# A minibinder against a DinB superfamily protein

The surface that the binder covered on its target, a DinB superfamily protein from Bacteroidota, consisted of a loop, the helix that follows it and a small part of another helix. All structures and binding effects described here were inferred by computation, and none was measured.

Target sequence: MLIDKSLQEIEKLLPFFKKTNVKVSAVNVGWHLDHSLKVVNNVCLAIKQSKVENYKSNFSFLKSYILLIGIIPRGKAKAPKNVISTADIFENDILEQLISARINLEEVKKMPAKSHFRHPHFGMLCLKKSLRFLAIHTNHHLKIAQDIIKN

Starting binder sequence: MTLEEAVRRIGNAADPEEAEEVFEAYGAAEMRRNPQLRPAMFKDKDGYYLVLILDRNTGKLTIRPAYPDQ

Predicted complex (target, then binder):
């Protein structure tokens, strides 16, 4: 699923941001939406700050598997603290981040192919793979959010 | 691309990104044709790639080392 379509889905789920279902997730829908957008915006910032000459490809089994399969297993990884929200999440905050994410994604798509960010487990991801990762990561949280709402 | 061609190109890749791109192109096409298959790529201790294909329906595991041409 493309990242642009994932952002449209965030917009659709936003009215349900207070919904909870502890059988599915310890946090509400809003947390998943906010977290996803924080990751998108933080990765876009890193890509904008990257220097093409510093890009070095690397092999990571986990990277190659996730990029091929397109699915992150639930409950296997802990989010870095800079993308974990511990405060109350308001609808405006998600909307502002969504607007920023749309702008940031449009800007980074125009950057050189070897613009990149460094993932703590995958290493450097070039522009195409960074956008693929953002789509996979966002969709992971959207599926959880949908399951909260459905049940 | 066939598995034989993918293995050859992976074994002769100039860098990890080339190997990964070949593997992803092969794996995506193979999963579209045979949705029960799960391709994976590993790098052994000697630096050679291995392409593994698990058939989730039968449990069969195909293993193909991707050695460079001599």
């Amino acid at each position: 699923m493309l990242i642009d379509k994932s952002l449209q889905e965030i917009e659709k789920l936003l009215p349900f941001f207070k919904k909870t279902n502890v059988k599915v997730s310890a946090v509400n829908v809003g947390w998943h939406l906010d977290h996803s957008l924080k990751v998108v915006n933080n990765v876009c910032l890193a890509i904008k700050q990257s220097k093409v000459e510093n890009y070095k490809s690397n092999f990571s089994f986990l990277k190659s598997y996730i990029l091929l399969i397109g699915i992150i297993p639930r409950g296997k990884a802990k989010a870095p603290k800079n993308v974990i929200s511990t405060a109350d999440i308001f609808e405006n905050d998600i909307l502002e981040q969504l607007i920023s994410a749309r702008i940031n994604l449009e800007e980074v798509k125009k950057m050189p192919a070897k613009s990149h960010f460094r993932h703590p487990h995958f290493g450097m991801l070039c522009l195409k793979k960074s956008l693929r990762f953002l789509a996979i990561h966002t969709n992971h949280h959207l599926k959880i959010a949908q399951d909260i709402i459905k049940n | 691309m066939t598995l034989e061609e993918a293995v050859r190109r992976i074994g002769n890749a100039a860098d990890p990104e080339e190997a990964e791109e070949v593997f992803e192109a092969y794996g995506a096409a193979e999963m579209r044709r045979n949705p029960q298959l799960r391709p994976a790529m590993f790098k052994d201790k000697d630096g050679y790639y291995l392409v593994l294909i698990l058939d989730r329906n039968t449990g069969k595991l195909t293993i193909r080392p991707a050695y460079p041409d001599q």

The target's loop supplied Y55, S57, N58 and F59, and its helices supplied F61, K63, S64, L67, L68, I69 and K129. Each design carried mutations in the 70-residue binder and was compared with the baseline, the best design up to that point. The first baseline was the starting sequence, which could not be placed reliably on the target.

## In and around the binder's second helix and first strand

The first design combined D to N at position 15, in a loop, with P to V at position 39, in the first strand. Predicted affinity fell. Neither version had a dependable placement, so no contact could explain the loss.

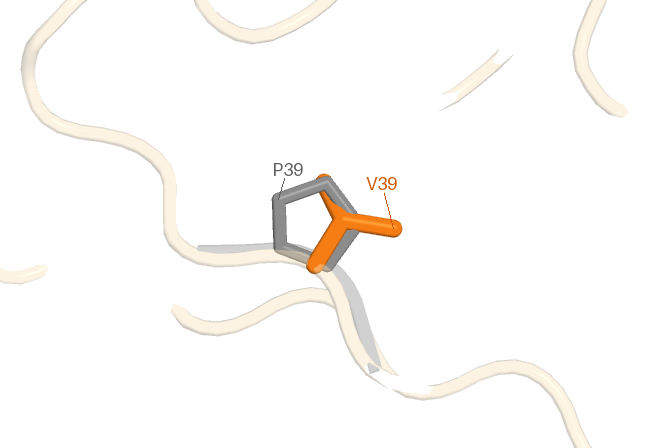
P to V at position 39, old binder overlaid on the new pose, with the old side chain gray and the new orange; target residues, blue elsewhere, were too distant to draw. Throughout, dashed lines are the polar contacts of just the one model drawn; the text goes by what most predictions agree on, which may be fewer bonds.

With E to R at position 24, in the second helix, and P to W at position 39, the binder was predicted to bind worse. Reversing a charge and adding a large aromatic ring left its placement unresolved.

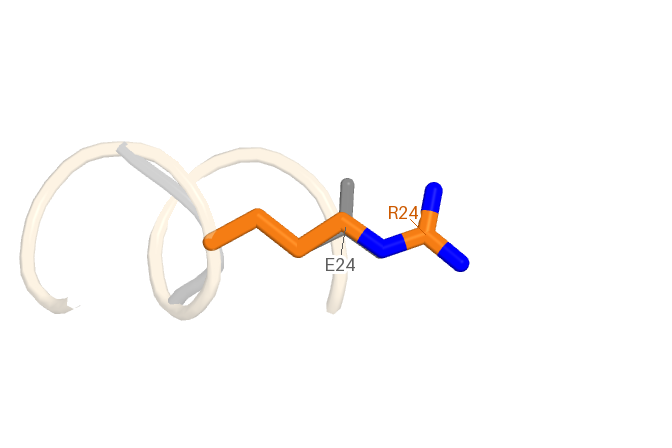
E to R at position 24, old binder overlaid on the new pose, with no target residue nearby.

A single mutation in the first strand, R to Q at position 38, was predicted to be damaging. It removed a positive charge, but the docking remained too uncertain to show why that mattered.

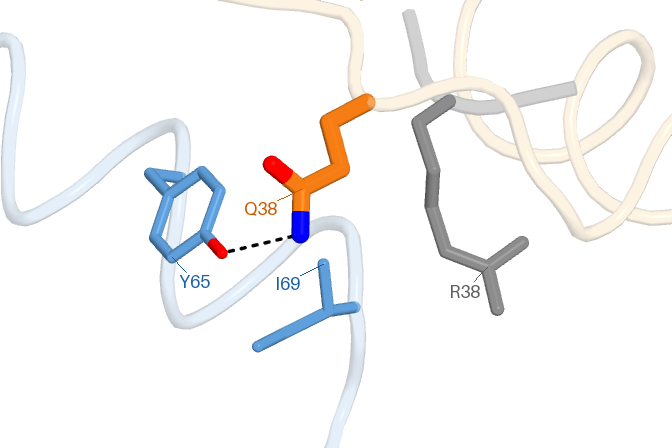
R to Q at position 38, with target Y65 and I69.

When E to R at position 24 was paired with P to D at position 39, predicted affinity fell. Aspartate in the strand, like tryptophan before it, came with no settled binding mode.

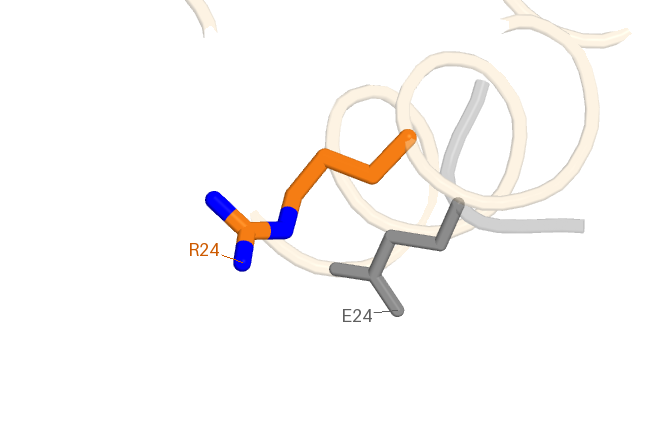
E to R at position 24, old binder overlaid on the new pose, with no target residue in range.

P to T at position 16, in the second helix, together with P to W at position 39, was predicted to destabilize the complex. Replacing two prolines may have loosened the backbone, though there were no trustworthy contacts to support that reading.

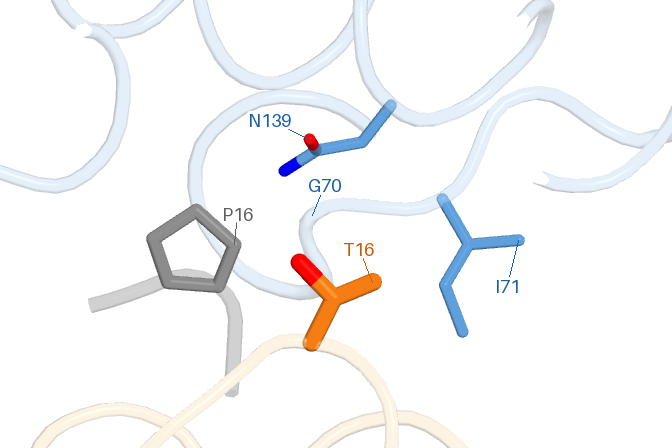
P to T at position 16, old binder overlaid on the new pose, with target G70, I71 and N139.

The next design made two conservative mutations in the second helix, E to D at position 20 and E to Q at position 21, and was predicted to bind worse. One acid was shortened and the other neutralized, and the binder still lacked a clear position.

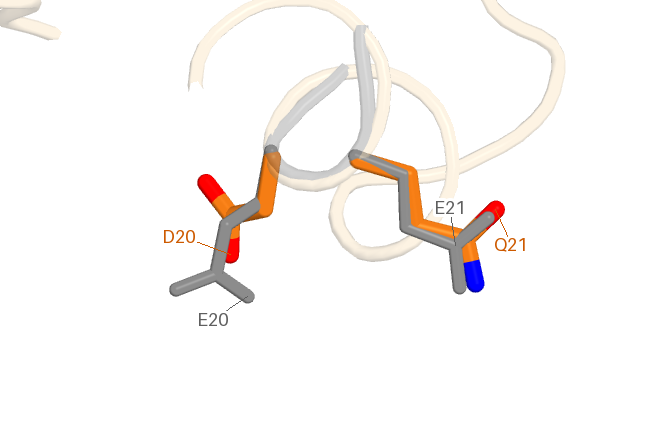
E to D at position 20 and E to Q at position 21, old binder overlaid on the new pose, with no target residue nearby.

With E to D at position 17, in the second helix, and M to L at position 41, in the first strand, predicted affinity rose sharply. The binder now took up a well-defined position. Its D17 hydrogen-bonded to target Y55 and S57, made a backbone hydrogen bond to S57, and lay against both residues and K129. Binder L41 rested on target F59.

A short carboxylate plausibly suited the loop's hydroxyl groups, and a branched hydrocarbon its aromatic ring, but neither mutation was tested alone. Both were carried into the new baseline.

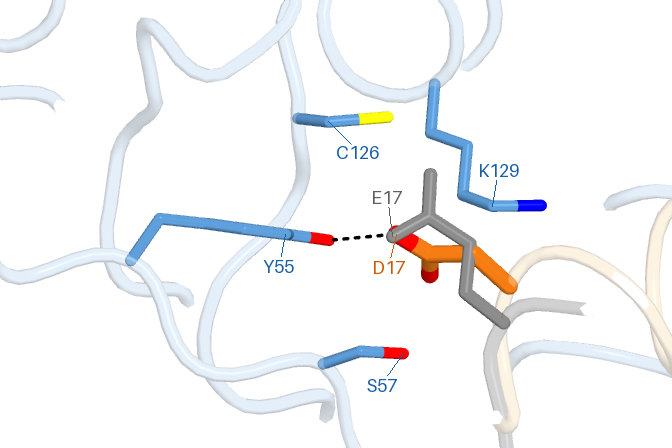
E to D at position 17, with target Y55, S57, C126 and K129.

## Facing the target's loop and lysines

E to Q at position 20 and K to Y at position 43 were together predicted to be highly damaging. In the baseline, binder E20 formed salt bridges with target K63 and K129 and a hydrogen bond to the backbone of S64, while binder K43 lay against target F59. The variant lost its defined placement. Glutamine can hydrogen-bond but cannot form salt bridges, a likely cause, although the tyrosine may have contributed.

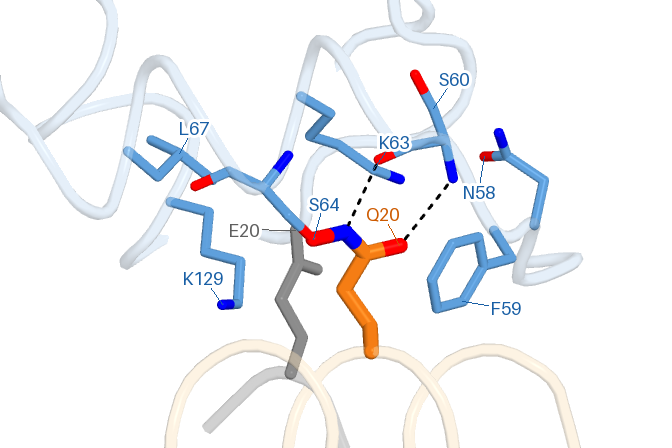
E to Q at position 20, with target residues including K63, S64 and K129.

A design with D to G at position 17 and F to I at position 42 was predicted to bind far worse, and could no longer be positioned reliably. Binder F42 had only grazed target F59, whereas D17 had engaged target Y55, S57 and K129. Removing the aspartate side chain therefore seemed the likelier culprit.

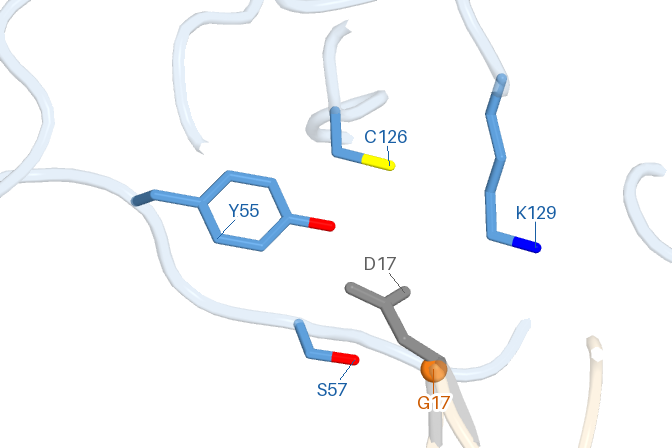
D to G at position 17, overlaid on the earlier design's pose, with target Y55, S57, C126 and K129.

After D to T at position 15 and P to T at position 16, the modelled interface deteriorated. Binder T15 only brushed target S57, which D15 had packed against, while T16 kept proline's contacts with target S57, N58 and F59. Nearby, binder D17 lost its hydrogen bonds to S57, and E20 its packing against target K63. The cost may thus have fallen partly on unmutated neighbours.

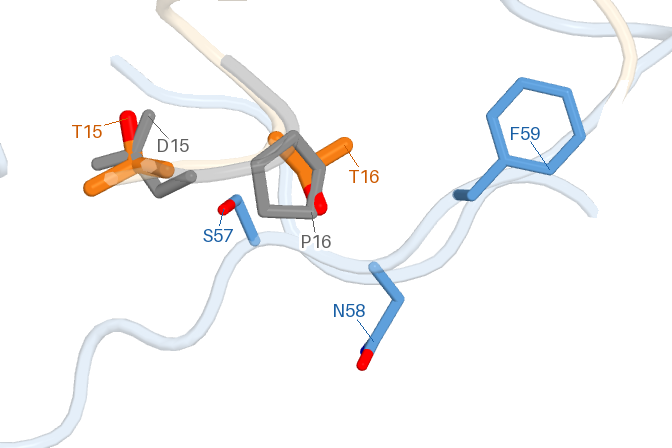
D to T at position 15 and P to T at position 16, with target S57, N58 and F59.

On its own, E to W at position 20 was predicted to destabilize the complex severely. No dependable binding mode remained. A bulky neutral ring was presumably a poor substitute for a carboxylate that bridged two target lysines, and here no second mutation could share the blame.

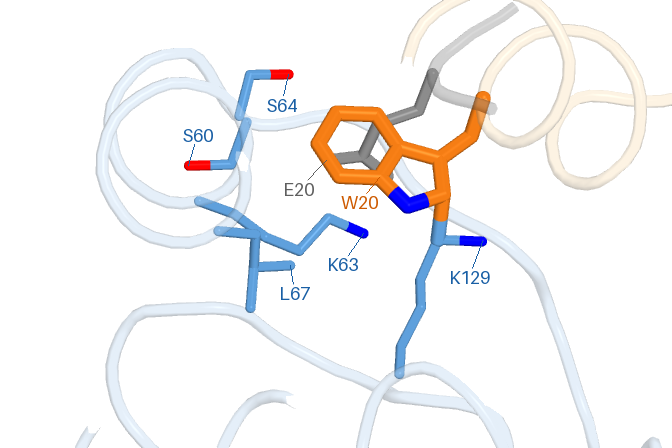
E to W at position 20, with target S60, K63, S64, L67 and K129.

When P to T at position 16 accompanied E to L at position 20, predicted affinity fell steeply and the placement became uncertain. Leucine could reproduce neither glutamate's salt bridges nor its hydrogen bond to target S64. This fitted a need for negative charge at position 20, though losing the proline may also have hurt.

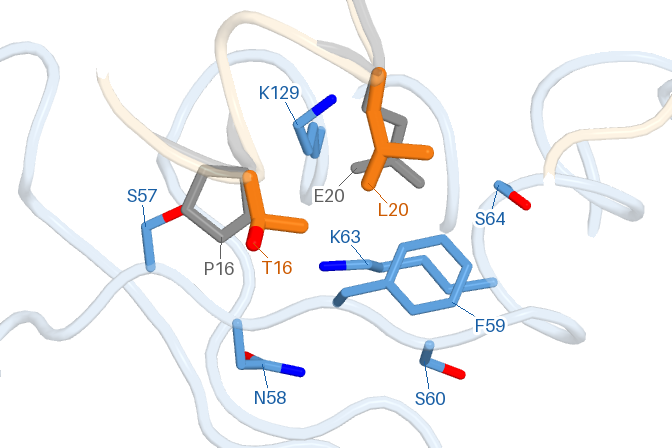
P to T at position 16 and E to L at position 20, overlaid on the earlier design's pose, with target residues including S57, F59, K63 and K129.

With only P to L at position 16, the modelled interface deteriorated greatly. Leucine still touched target S57, N58 and F59, and binder E24 gained a salt bridge to target K129. However, binder D17 lost both its packing and its hydrogen bonds with S57. Those bonds had also vanished in a design with threonine here, suggesting that proline's compact, rigid ring helped to position its neighbour.

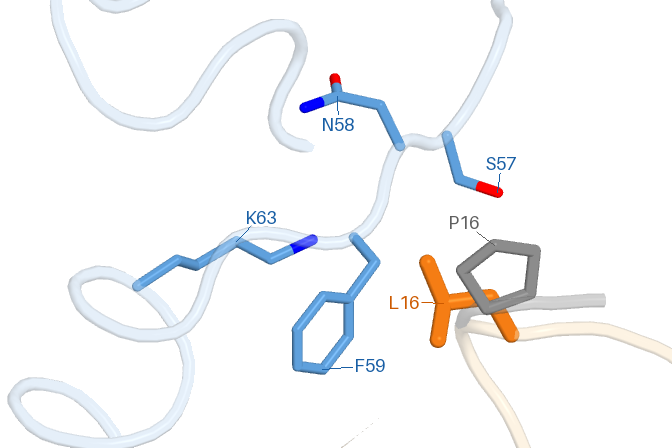
P to L at position 16, with target S57, N58, F59 and K63.

The combination of D to T at position 17 and E to D at position 21 was predicted to bind much worse. Binder T17 kept the hydrogen bonds to target Y55 and S57 but not the packing against them and K129, and binder E20 lost its hold on target S64. New salt bridges to target K129, from binder E24 and the previously unengaged position 21, did not compensate. Hydrogen bonding alone may not have been enough at position 17.

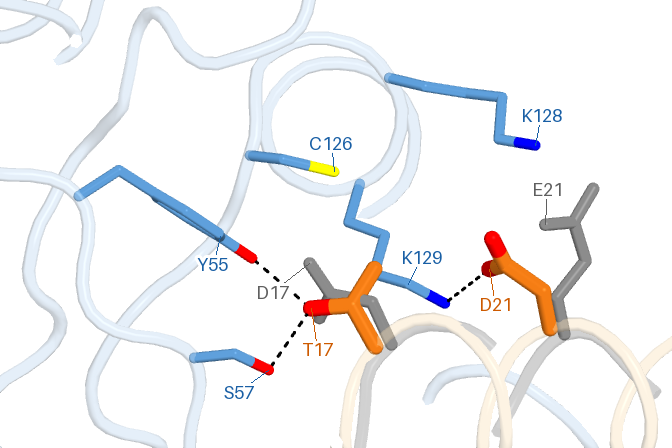
D to T at position 17 and E to D at position 21, with target residues including Y55, S57 and K129.

## The strand beside target F59 and F61

F to A at position 42 and K to M at position 43 were jointly predicted to be advantageous. Binder M43 lay against target F59, as the lysine had. A42 lightly touched target F59 and F61, where F42 had grazed only F59, and binder A40 gained packing against F61. Uncharged methionine may have suited the aromatic ring better, or the small alanine may have let the strand settle closer. Both mutations joined the baseline.

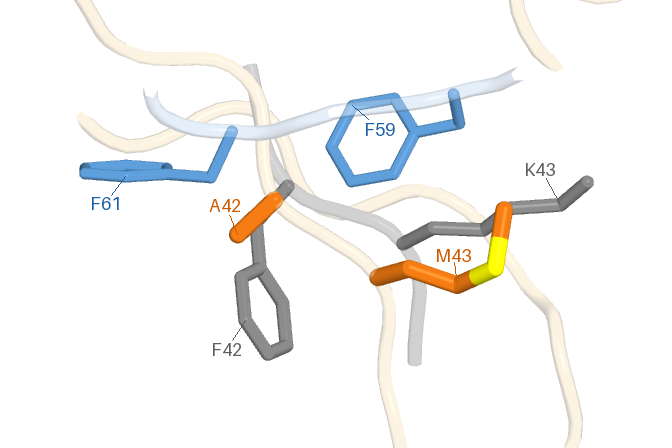
F to A at position 42 and K to M at position 43, with target F59 and F61.

## Opposite target L67 and L68

With E to L at position 24, the modelled interface improved. The glutamate had contacted target L67 and formed a salt bridge with target R132; leucine gave up that bridge and nestled against both L67 and L68. Elsewhere, binder E21 gained a salt bridge to target K129 and binder F23 met target S64, while binder D17 lost its backbone hydrogen bond to target S57. Covering the hydrophobic patch apparently helped outweigh the lost polar contacts, and L24 was kept.

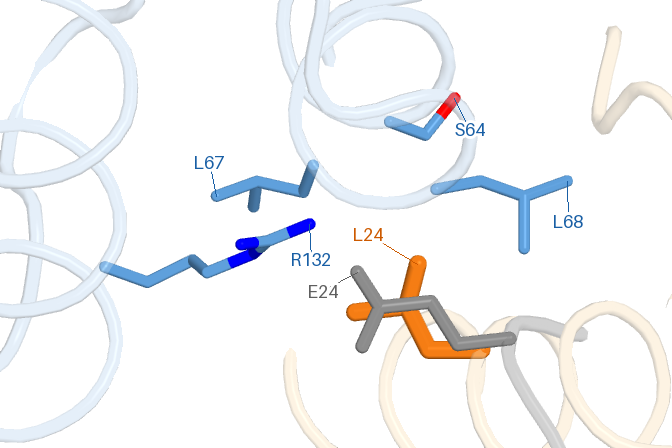
E to L at position 24, with target S64, L67, L68 and R132.

L to S at position 24, combined with P to I at position 39, was predicted to destabilize the complex greatly. Binder L24 had covered target L67 and L68, and P39 had rested on L68, but each replacement merely skimmed L68. The binder shifted, and its E21 lost the salt bridge to target K129. Small, polar serine probably left the patch exposed, although isoleucine could also have disturbed the strand.

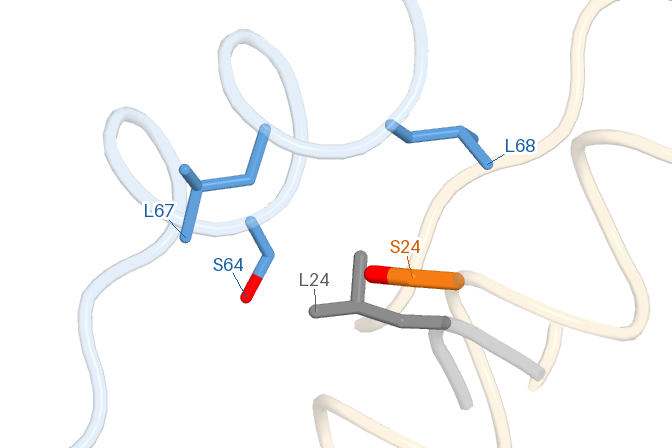
L to S at position 24, with target S64, L67 and L68.

## The interface as a whole

The best design overall carried D17, L24, L41, A42 and M43, and was predicted to bind far better than the start, with a confidently modelled interface.

Final binder sequence: MTLEEAVRRIGNAADPDEAEEVFLAYGAAEMRRNPQLRPALAMDKDGYYLVLILDRNTGKLTIRPAYPDQ

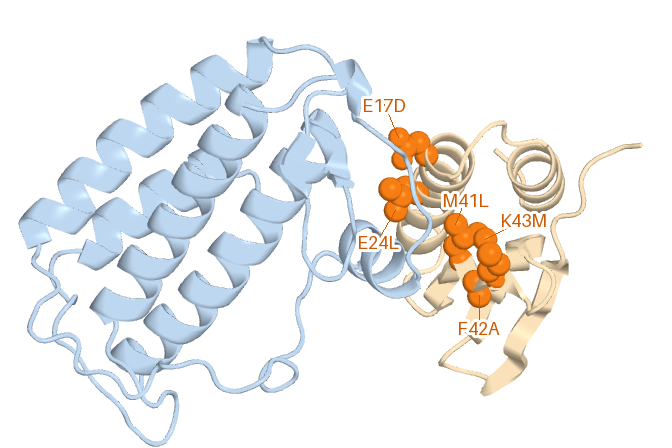
The final complex, with the target pale blue, the binder pale orange and side chains that differ from the start as orange spheres.

On the polar side of the site, the predictions favored proline at binder position 16 against target S57, N58 and F59, aspartate at 17 beside target Y55, S57 and K129, and glutamate at 20 between target K63 and K129. Binder E21 added a further salt bridge to K129.

On the hydrophobic side, they favored leucine at binder position 24 over target L67 and L68, with binder F23, M31 and P39 also gathered around L68. Binder L41, M43 and Y49 covered target F59, while small alanines at binder positions 40 and 42 lay beside target F61.

The predictions disfavored designs that replaced binder P16 or P39, removed the charge at 17 or 20, or put a small polar residue at 24. Extra salt bridges did not rescue designs in which the contacts of position 17 had been disturbed.